Side-chain replacements in a minibinder against a phage tail protein

The target is a phage tail protein, or one domain of it: MTERTLADADPVSELLAWLQQSTGVADALGGPGRVSGIPEAPWPHLVVTHGPGGDLRDLTWATSPEVTLELHGDPGGWPGRAELRRILLLCATAAKKVVEAPHVPGLPVISGIAPSGTLIWSPLVDGQPRWILTLAVTIHP

The starting binder is: SGEEAKLVEEFVEDFLEVVEEYENGDISDEEFSKKALEVLEDYEDDLKEAFKNSPKKDEFEKLWEQLKYVLEEDGDPDEIFTLLLYLIFLV

The two are predicted to dock like this:
């Protein structure tokens, strides 16, 4: 058996892959190809990144890795703040189901996932709508 | 458990129907608070029973009481949705 450490298990990569293949997320966003590590059209677009403080796998005292979901609306302001929040709730519900993912030999396993803060309305400087949610992840190499 | 998760999902679905009525302009702010609290009342006994032997019982009851408090005080919709998220993830 190949030994792996917590540093070898990237929760962003695992959750990103899960959300990218979720039909529920694609439906909530209005189409496929709207989930990635960077904000880009078409909108709405779901961005999956490391939580505040970056990739905490580098810190031996860290208790739980965090993953941030950023949901961007169209720069023209559509959909509205409330509808964008509802879309994020649907994406987060799909994220919760990652613990039900089939285990793939050789890949890390996410066994727990939970919100680690509040929903944050955080539009960009140019006014582009954005909601932010940070999730705490329990992951096993 | 599966029963807690199903009841929370049913509660959230019914709650979101009231939110939709409000967002469509079909009901006032006061009517929203009243109807949202009625959804909580409709599910409270069943949800408390479903969680009574759960290791998550105390957390559920804390979230539930906080949701009632926020709704009774006409609280921030963002806080309401955060509490719904925590309930969803609890199960």
């Amino acid at each position: 058996m190949t030994e792996r450490t917590l540093a070898d298990a990237d929760p962003v990569s695992e959750l990103l892959a899960w959300l990218q293949q979720s039909t529920g997320v694609a439906d909530a966003l209005g189409g496929p190809g709207r989930v990635s590590g960077i904000p880009e059209a078409p909108w709405p677009h779901l961005v999956v990144t490391h939580g505040p403080g970056g990739d905490l796998r580098d810190l031996t005292w860290a208790t739980s890795p965090e993953v941030t979901l950023e949901l961007h609306g169209d720069p023209g302001g559509w959909p509205g703040r409330a509808e964008l929040r509802r879309i994020l709730l649907l994406c987060a519900t799909a994220a919760k189901k990652v613990v039900e993912a089939p285990h793939v030999p050789g890949l890390p396993v996410i066994s727990g996932i939970a919100p680690s803060g509040t929903l944050i309305w955080s539009p960009l400087v140019d006014g582009q709508p954005r909601w932010i949610l940070t999730l705490a992840v329990t992951i096993h190499p | 458990s599966g029963e807690e998760a199903k009841l929370v999902e049913e509660f959230v679905e019914d709650f979101l129907e009231v939110v939709e009525e409000y967002e469509n302009g079909d009901i006032s702010d006061e009517e929203f608070s009243k109807k949202a609290l009625e959804v909580l009342e409709d599910y409270e006994d069943d949800l408390k029973e479903a969680f009574k032997n759960s290791p998550k019982k105390d957390e559920f009851e804390k979230l539930w009481e906080q949701l009632k408090y926020v709704l009774e005080e006409d609280g921030d919709p963002d806080e309401i949705f955060t509490l719904l998220l925590y309930l969803i993830f609890l199960v």

All structures and binding effects described here come from computer modelling, and none is measured.

1. The first variant changes binder aspartate 78 to leucine and leucine 85 to phenylalanine. Asp78 forms salt bridges with target Arg81 and Arg85 and touches Trp131, while Leu85 rests against target Leu89, Leu119 and Leu133. Predicted recognition of the target is poorer than in the starting design. Leu78 meets target Leu119 and Trp131, and Phe85 additionally reaches Leu88 and Ala92. The added nonpolar contact may not repay the lost charge pairing, or the ring may be too bulky.

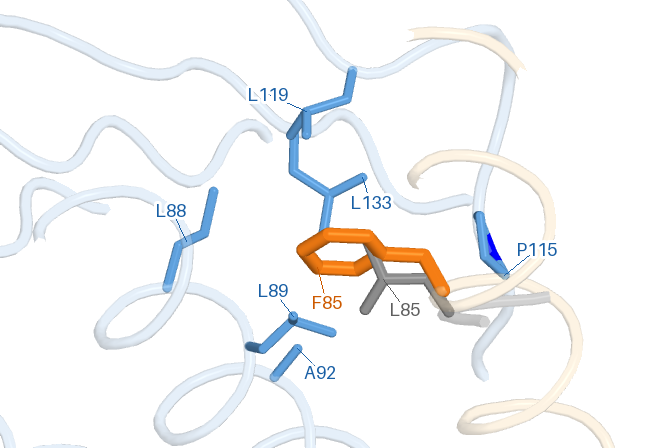
Leucine 85 to phenylalanine near target Leu89, Leu119 and Leu133, with the old side chain gray, the new one orange and target residues blue. Throughout, dashed lines are the polar contacts of just the one model drawn; the discussion ignores those that don't recur across predictions.

2. Binder leucine 16, which touches target Leu89, goes to phenylalanine, and aspartate 78, the partner of target Arg81 and Arg85, goes to tyrosine. The modelled hold on the target is looser than that of the starting design. No reliable bound arrangement emerges, so new contacts are unknown, though the two large rings may be hard to accommodate.

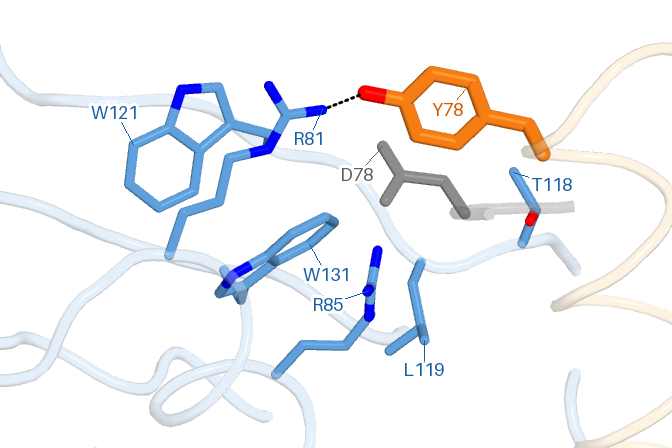
Aspartate 78 to tyrosine near target Arg81, Arg85 and Trp131.

3. The replacements are phenylalanine 81 to leucine and phenylalanine 89 to methionine. Binder Phe81 lies against target Arg85 and Leu89, and Phe89 sits among target Ala92, Lys96, Ile113, Ala114, Pro115 and Leu135. Calculations indicate that the pair strongly disfavors complex formation. The binder's placement becomes uncertain, plausibly because one or both sites need a broad, rigid ring.

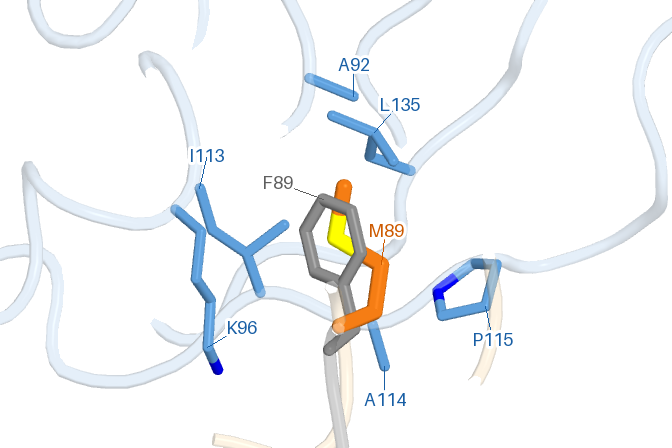
Phenylalanine 89 to methionine among target Ala92, Lys96, Ile113, Pro115 and Leu135.

4. This variant takes binder leucine 16 to glycine and phenylalanine 81 to lysine. Both original residues touch target Leu89, and Phe81 also touches Arg85. Compared with the starting design, it is predicted to reduce affinity greatly. The model cannot settle on a complex. Likely causes are the loss of nonpolar cover for target Leu89, a positive charge near Arg85, and glycine's tendency to weaken a helix.

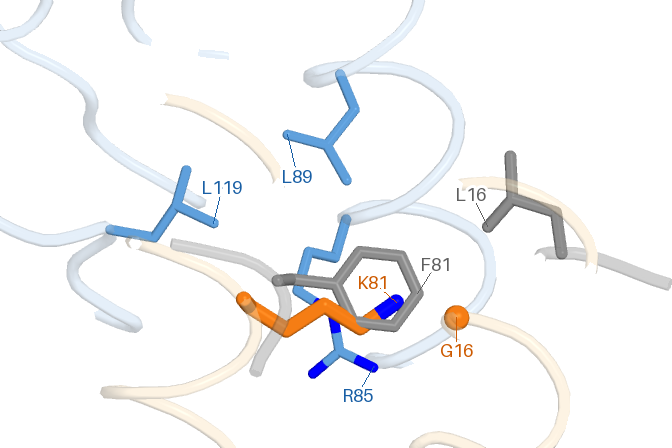
Phenylalanine 81 to lysine and leucine 16 to glycine, with target Arg85, Leu89 and Leu119.

5. Binder leucine 16, beside target Leu89, changes to isoleucine, and aspartate 78, paired with target Arg81 and Arg85, changes to asparagine. These replacements are expected to leave affinity essentially intact, and neither is kept. Ile16 only grazes target Arg86 and Leu89, and Asn78 retains just the Trp131 contact. The salt bridges at 78 thus appear dispensable here, perhaps offset by a new one between binder Glu20 and target Arg86.

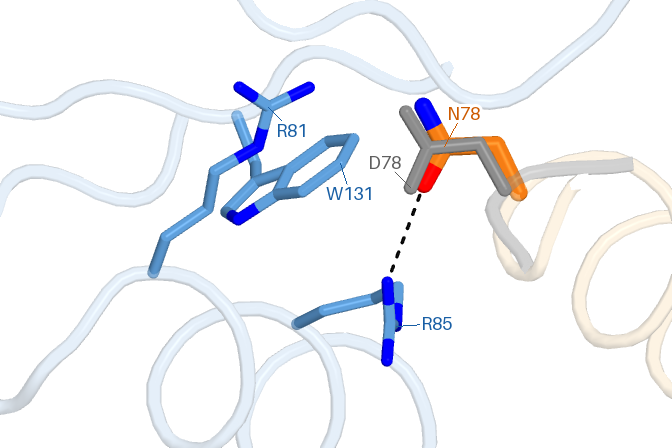
Aspartate 78 to asparagine near target Arg81, Arg85 and Trp131.

6. The replacements are leucine 85 to alanine and tyrosine 86 to arginine. Binder Leu85 contacts target Leu89, Leu119 and Leu133, while Tyr86 lies on target Pro115 and hydrogen-bonds to the Gly117 backbone. Computed recognition is poorer than in the starting design. Both new residues make only faint contact, and gains elsewhere, including a salt bridge from binder Glu9 to target Lys97, do not compensate. Alanine is probably too small for the leucine patch, and arginine may suit this lysine- and arginine-rich face poorly.

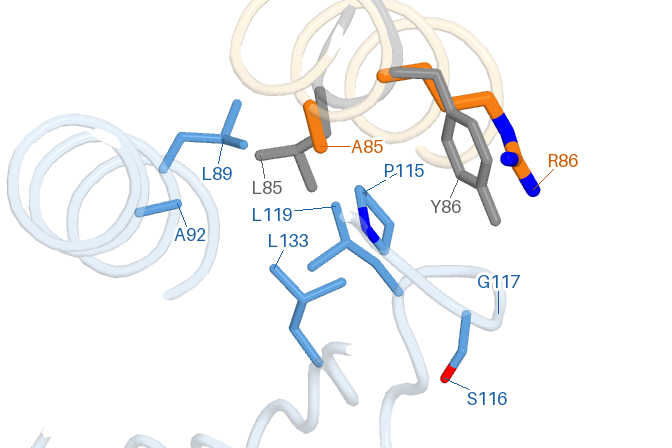
Leucine 85 to alanine and tyrosine 86 to arginine near target Leu89, Pro115, Gly117 and Leu119.

7. Binder tyrosine 86, on target Pro115 and Gly117, goes to phenylalanine, and phenylalanine 89, in the pocket between target Ala92 and Pro115, goes to leucine. The predicted effect is a looser hold than the starting design has. Phe86 keeps target Pro115 without the Gly117 hydrogen bond, and binder Thr82 loses its bond to the target Leu119 backbone. Leu89 gains a backbone hydrogen bond with target Lys96 but no longer reaches Ala92, Ile113 or Leu135, suggesting an underfilled pocket.

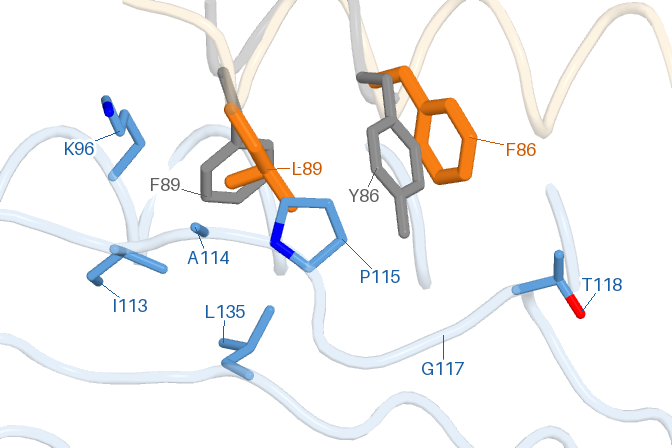
Phenylalanine 89 to leucine and tyrosine 86 to phenylalanine near target Lys96, Ile113, Pro115 and Gly117.

8. Phenylalanine 89 to leucine is now paired with valine 91 to isoleucine. Binder Phe89 occupies the same target pocket, whereas the terminal Val91 just brushes target Lys96. Calculations indicate that this combination disfavors complex formation relative to the starting design. There is no dependable structure to inspect, but the recurring decline when Phe89 is replaced points to its ring.

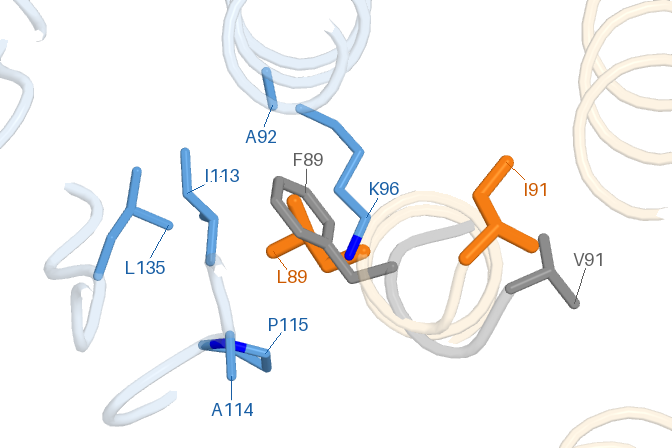
Phenylalanine 89 to leucine and valine 91 to isoleucine, with target Ala92, Lys96, Pro115 and Leu135.

9. This variant changes binder threonine 82 to asparagine and leucine 85 to valine. Thr82 touches target Thr118 and hydrogen-bonds to the Leu119 backbone, and Leu85 meets target Leu89, Leu119 and Leu133. The pair is predicted to enhance affinity greatly, and the variant becomes the best design so far. Asn82 preserves both interactions, and Val85 keeps the three leucines while adding target Pro115. Binder Glu9 pairs with target Lys97 and binder Leu16 extends to Arg86 and Leu90, although Asp78 leaves target Trp131. The shorter valine may let the helices seat better, but its share cannot be separated from that of Asn82.

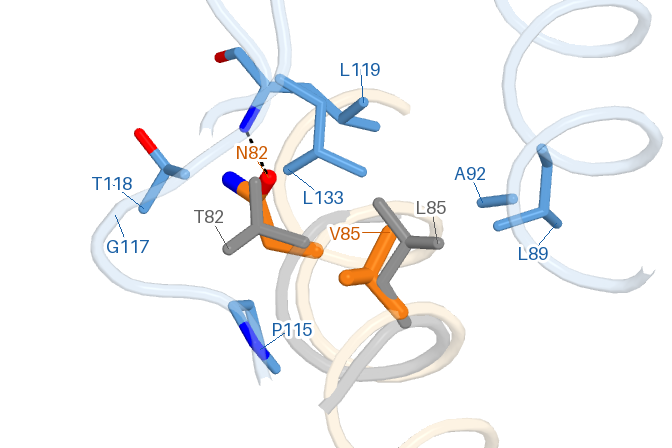
Leucine 85 to valine and threonine 82 to asparagine near target Leu89, Pro115, Thr118, Leu119 and Leu133.

10. Binder leucine 16, now against target Arg86, Leu89 and Leu90, goes to threonine, and proline 77, at the fringe of target Arg85, goes to aspartate. Affinity is expected to stay about level with the best design so far, so neither is carried forward. Both new residues touch the same partners only lightly, and binder Val85 loses target Leu89. Close packing at 16 seems not to be essential.

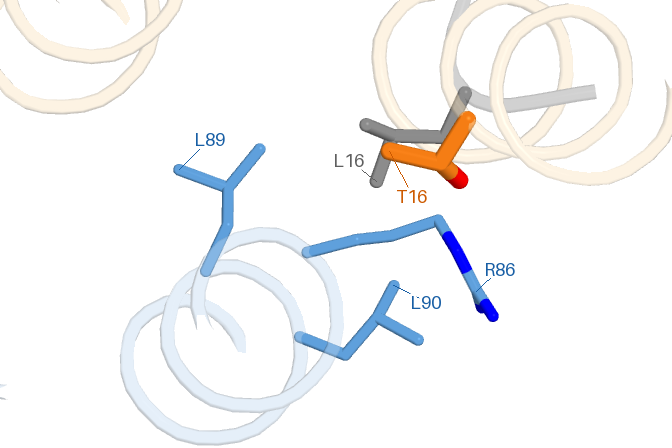
Leucine 16 to threonine near target Arg86, Leu89 and Leu90.

11. The replacements are glutamate 9 to aspartate and tyrosine 86 to glutamate. Binder Glu9 pairs with target Lys97, and Tyr86 contacts target Pro115 and the Gly117 backbone. Predicted recognition improves over the best design so far, and both are kept. Asp9 bridges target Lys96 as well as Lys97, binder Glu20 pairs with target Arg86, and Glu86 has no lasting partner. Better charge complementarity is a plausible reason, and the tyrosine's contacts appear expendable.

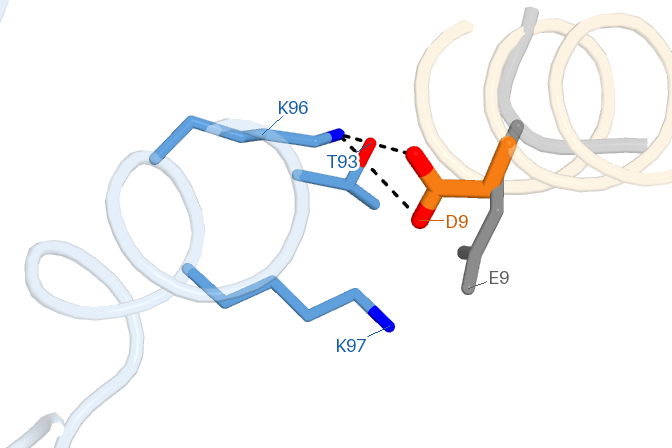
Glutamate 9 to aspartate near target Thr93, Lys96 and Lys97.

12. Binder alanine 5 changes to glycine and valine 12 to phenylalanine. Ala5 skims target Lys96 and Glu100, and Val12 skims target Thr93. The modelled hold is looser than in the best design so far. Phe12 presses against target Leu89 and Thr93, but binder Leu16 loses Leu89, and binder Glu20 and Phe81 lose their salt bridge and packing, respectively, with target Arg86. The ring may displace its neighbors, while Gly5, which only grazes target Lys96, may loosen the helix.

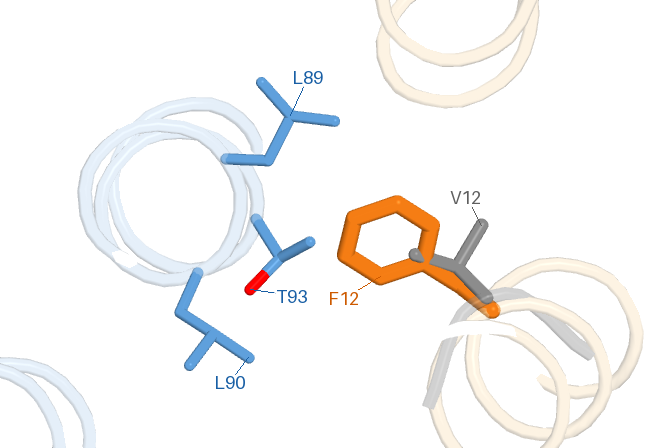
Valine 12 to phenylalanine near target Leu89, Leu90 and Thr93.

13. Binder valine 19, which rests on target Arg86, goes to isoleucine, and aspartate 74, a loop residue without a stable partner, goes to serine. Calculations indicate that the pair strongly disfavors complex formation relative to the best design so far. Neither new residue holds a target contact, and binder Glu23 shifts from target Glu83 and Arg86 to Ala82. Weaker packing around Arg86 may contribute, but the contacts do not explain so large a drop.

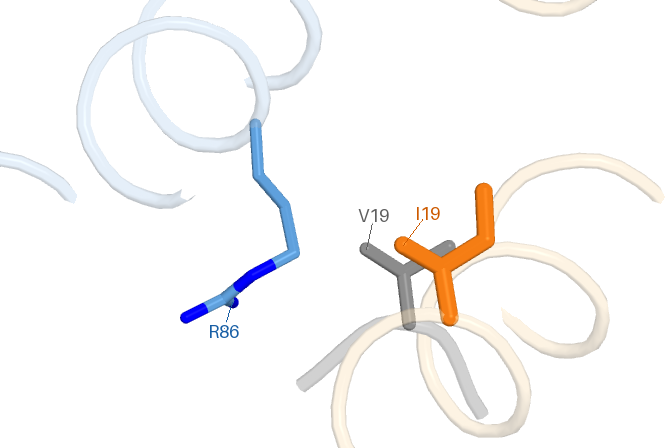
Valine 19 to isoleucine beside target Arg86.

14. This variant changes binder alanine 5 to serine and phenylalanine 51 to methionine. Ala5 lightly touches target Lys96 and Glu100, and Phe51 has no regular contact with the target. It is predicted to enhance affinity and becomes the best design so far. Ser5 lies against target Lys97 and hydrogen-bonds to Glu100. Binder Val12 gains target Leu89 and binder Glu23 gains a salt bridge with Arg85, while Glu20 loses its bridge to target Arg86. The new hydroxyl offers a likely explanation, although Met51, also without target contact, could act indirectly.

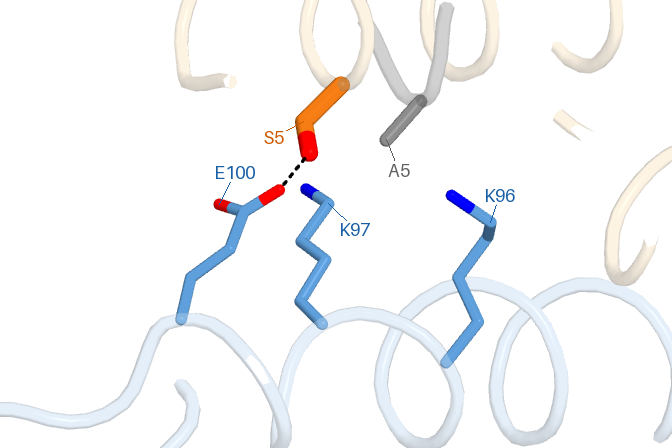
Alanine 5 to serine near target Lys96, Lys97 and Glu100, with the old binder laid onto the new pose.

15. Binder glutamate 20, against target Arg86, goes to aspartate, and valine 91, at the edge of target Lys96, goes to serine. These replacements are expected to lower affinity relative to the best design so far. Asp20 forms a salt bridge with target Arg86 but sits near the like-charged Glu83, and Ser91 hydrogen-bonds to target Lys96. Repulsion may outweigh the gains, together with lost contacts from binder Val12, Val19 and Glu23 to target Leu89, Arg86 and Arg85, respectively.

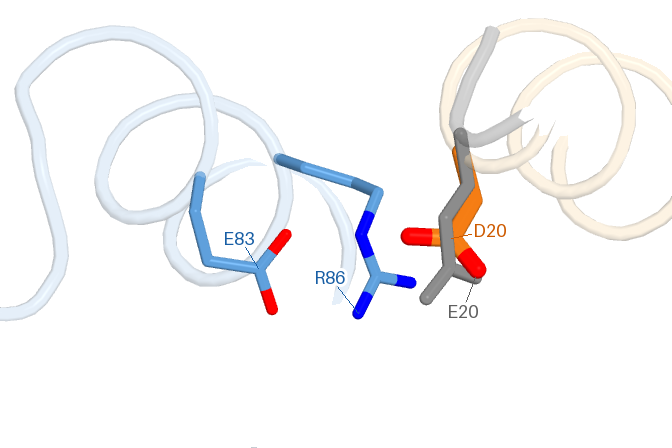
Glutamate 20 to aspartate near target Glu83 and Arg86.

16. The replacements are serine 1 to alanine and glutamate 20 to proline. Binder Ser1 brushes target Glu100, and Glu20 lies against target Arg86. Predicted recognition is poorer than in the best design so far. Ala1 makes no steady contact. Pro20 still touches target Arg86, but binder Val19 and Glu23 lose their packing and salt bridge with it, probably because proline distorts the first helix.

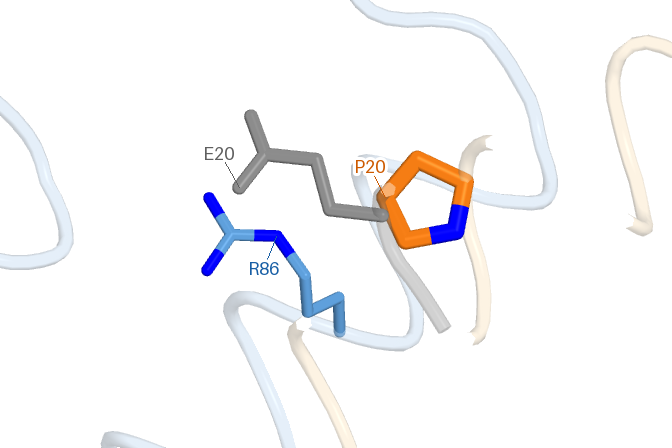
Glutamate 20 to proline beside target Arg86.

The best design overall is variant 14, which carries Ser5, Asp9, Met51, Asn82, Val85 and Glu86. Its modelled interface is confident, and its predicted binding is far better than at the start.

Its sequence is: SGEESKLVDEFVEDFLEVVEEYENGDISDEEFSKKALEVLEDYEDDLKEAMKNSPKKDEFEKLWEQLKYVLEEDGDPDEIFNLLVELIFLV

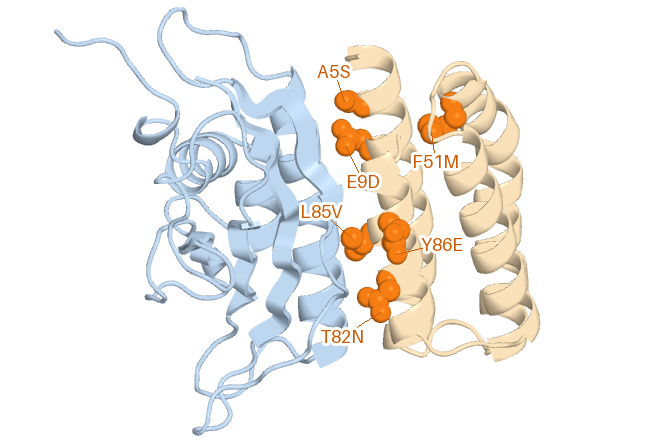
The final complex, with the target pale blue, the binder pale orange and side chains that differ from the start as orange spheres.

The predictions favor a nonpolar center on the binder's fourth helix, supported by its first, although paired replacements leave individual contributions inferred. Phenylalanine is favored at binder position 81, against target Arg85, Arg86 and Leu89, and at 89, in the pocket lined by target Ala92, Ile113, Pro115 and Leu135. Valine at binder 85 suits target Pro115, Leu119 and Leu133, with asparagine at 82 bonding to the Leu119 backbone. Moderate aliphatic side chains at binder 12, 16, 19, 84 and 88 cover the target helix from Arg86 to Thr93.

Around this center, the predictions favor acidic and small polar residues: binder Asp9 for target Lys97, Ser5 for Glu100, Glu20 and Glu23 near Arg86, and Asp78 for Arg81 and Arg85, though asparagine appears tolerated at 78. The binder replacements to avoid, as seen in variants with weaker predicted binding, are loss of either key phenylalanine, rings at 12, 16, 78 or 85, leucine at 78, alanine at 85, positive charge at 81 or 86, isoleucine at 19, aspartate at 20, and glycine or proline within the first helix.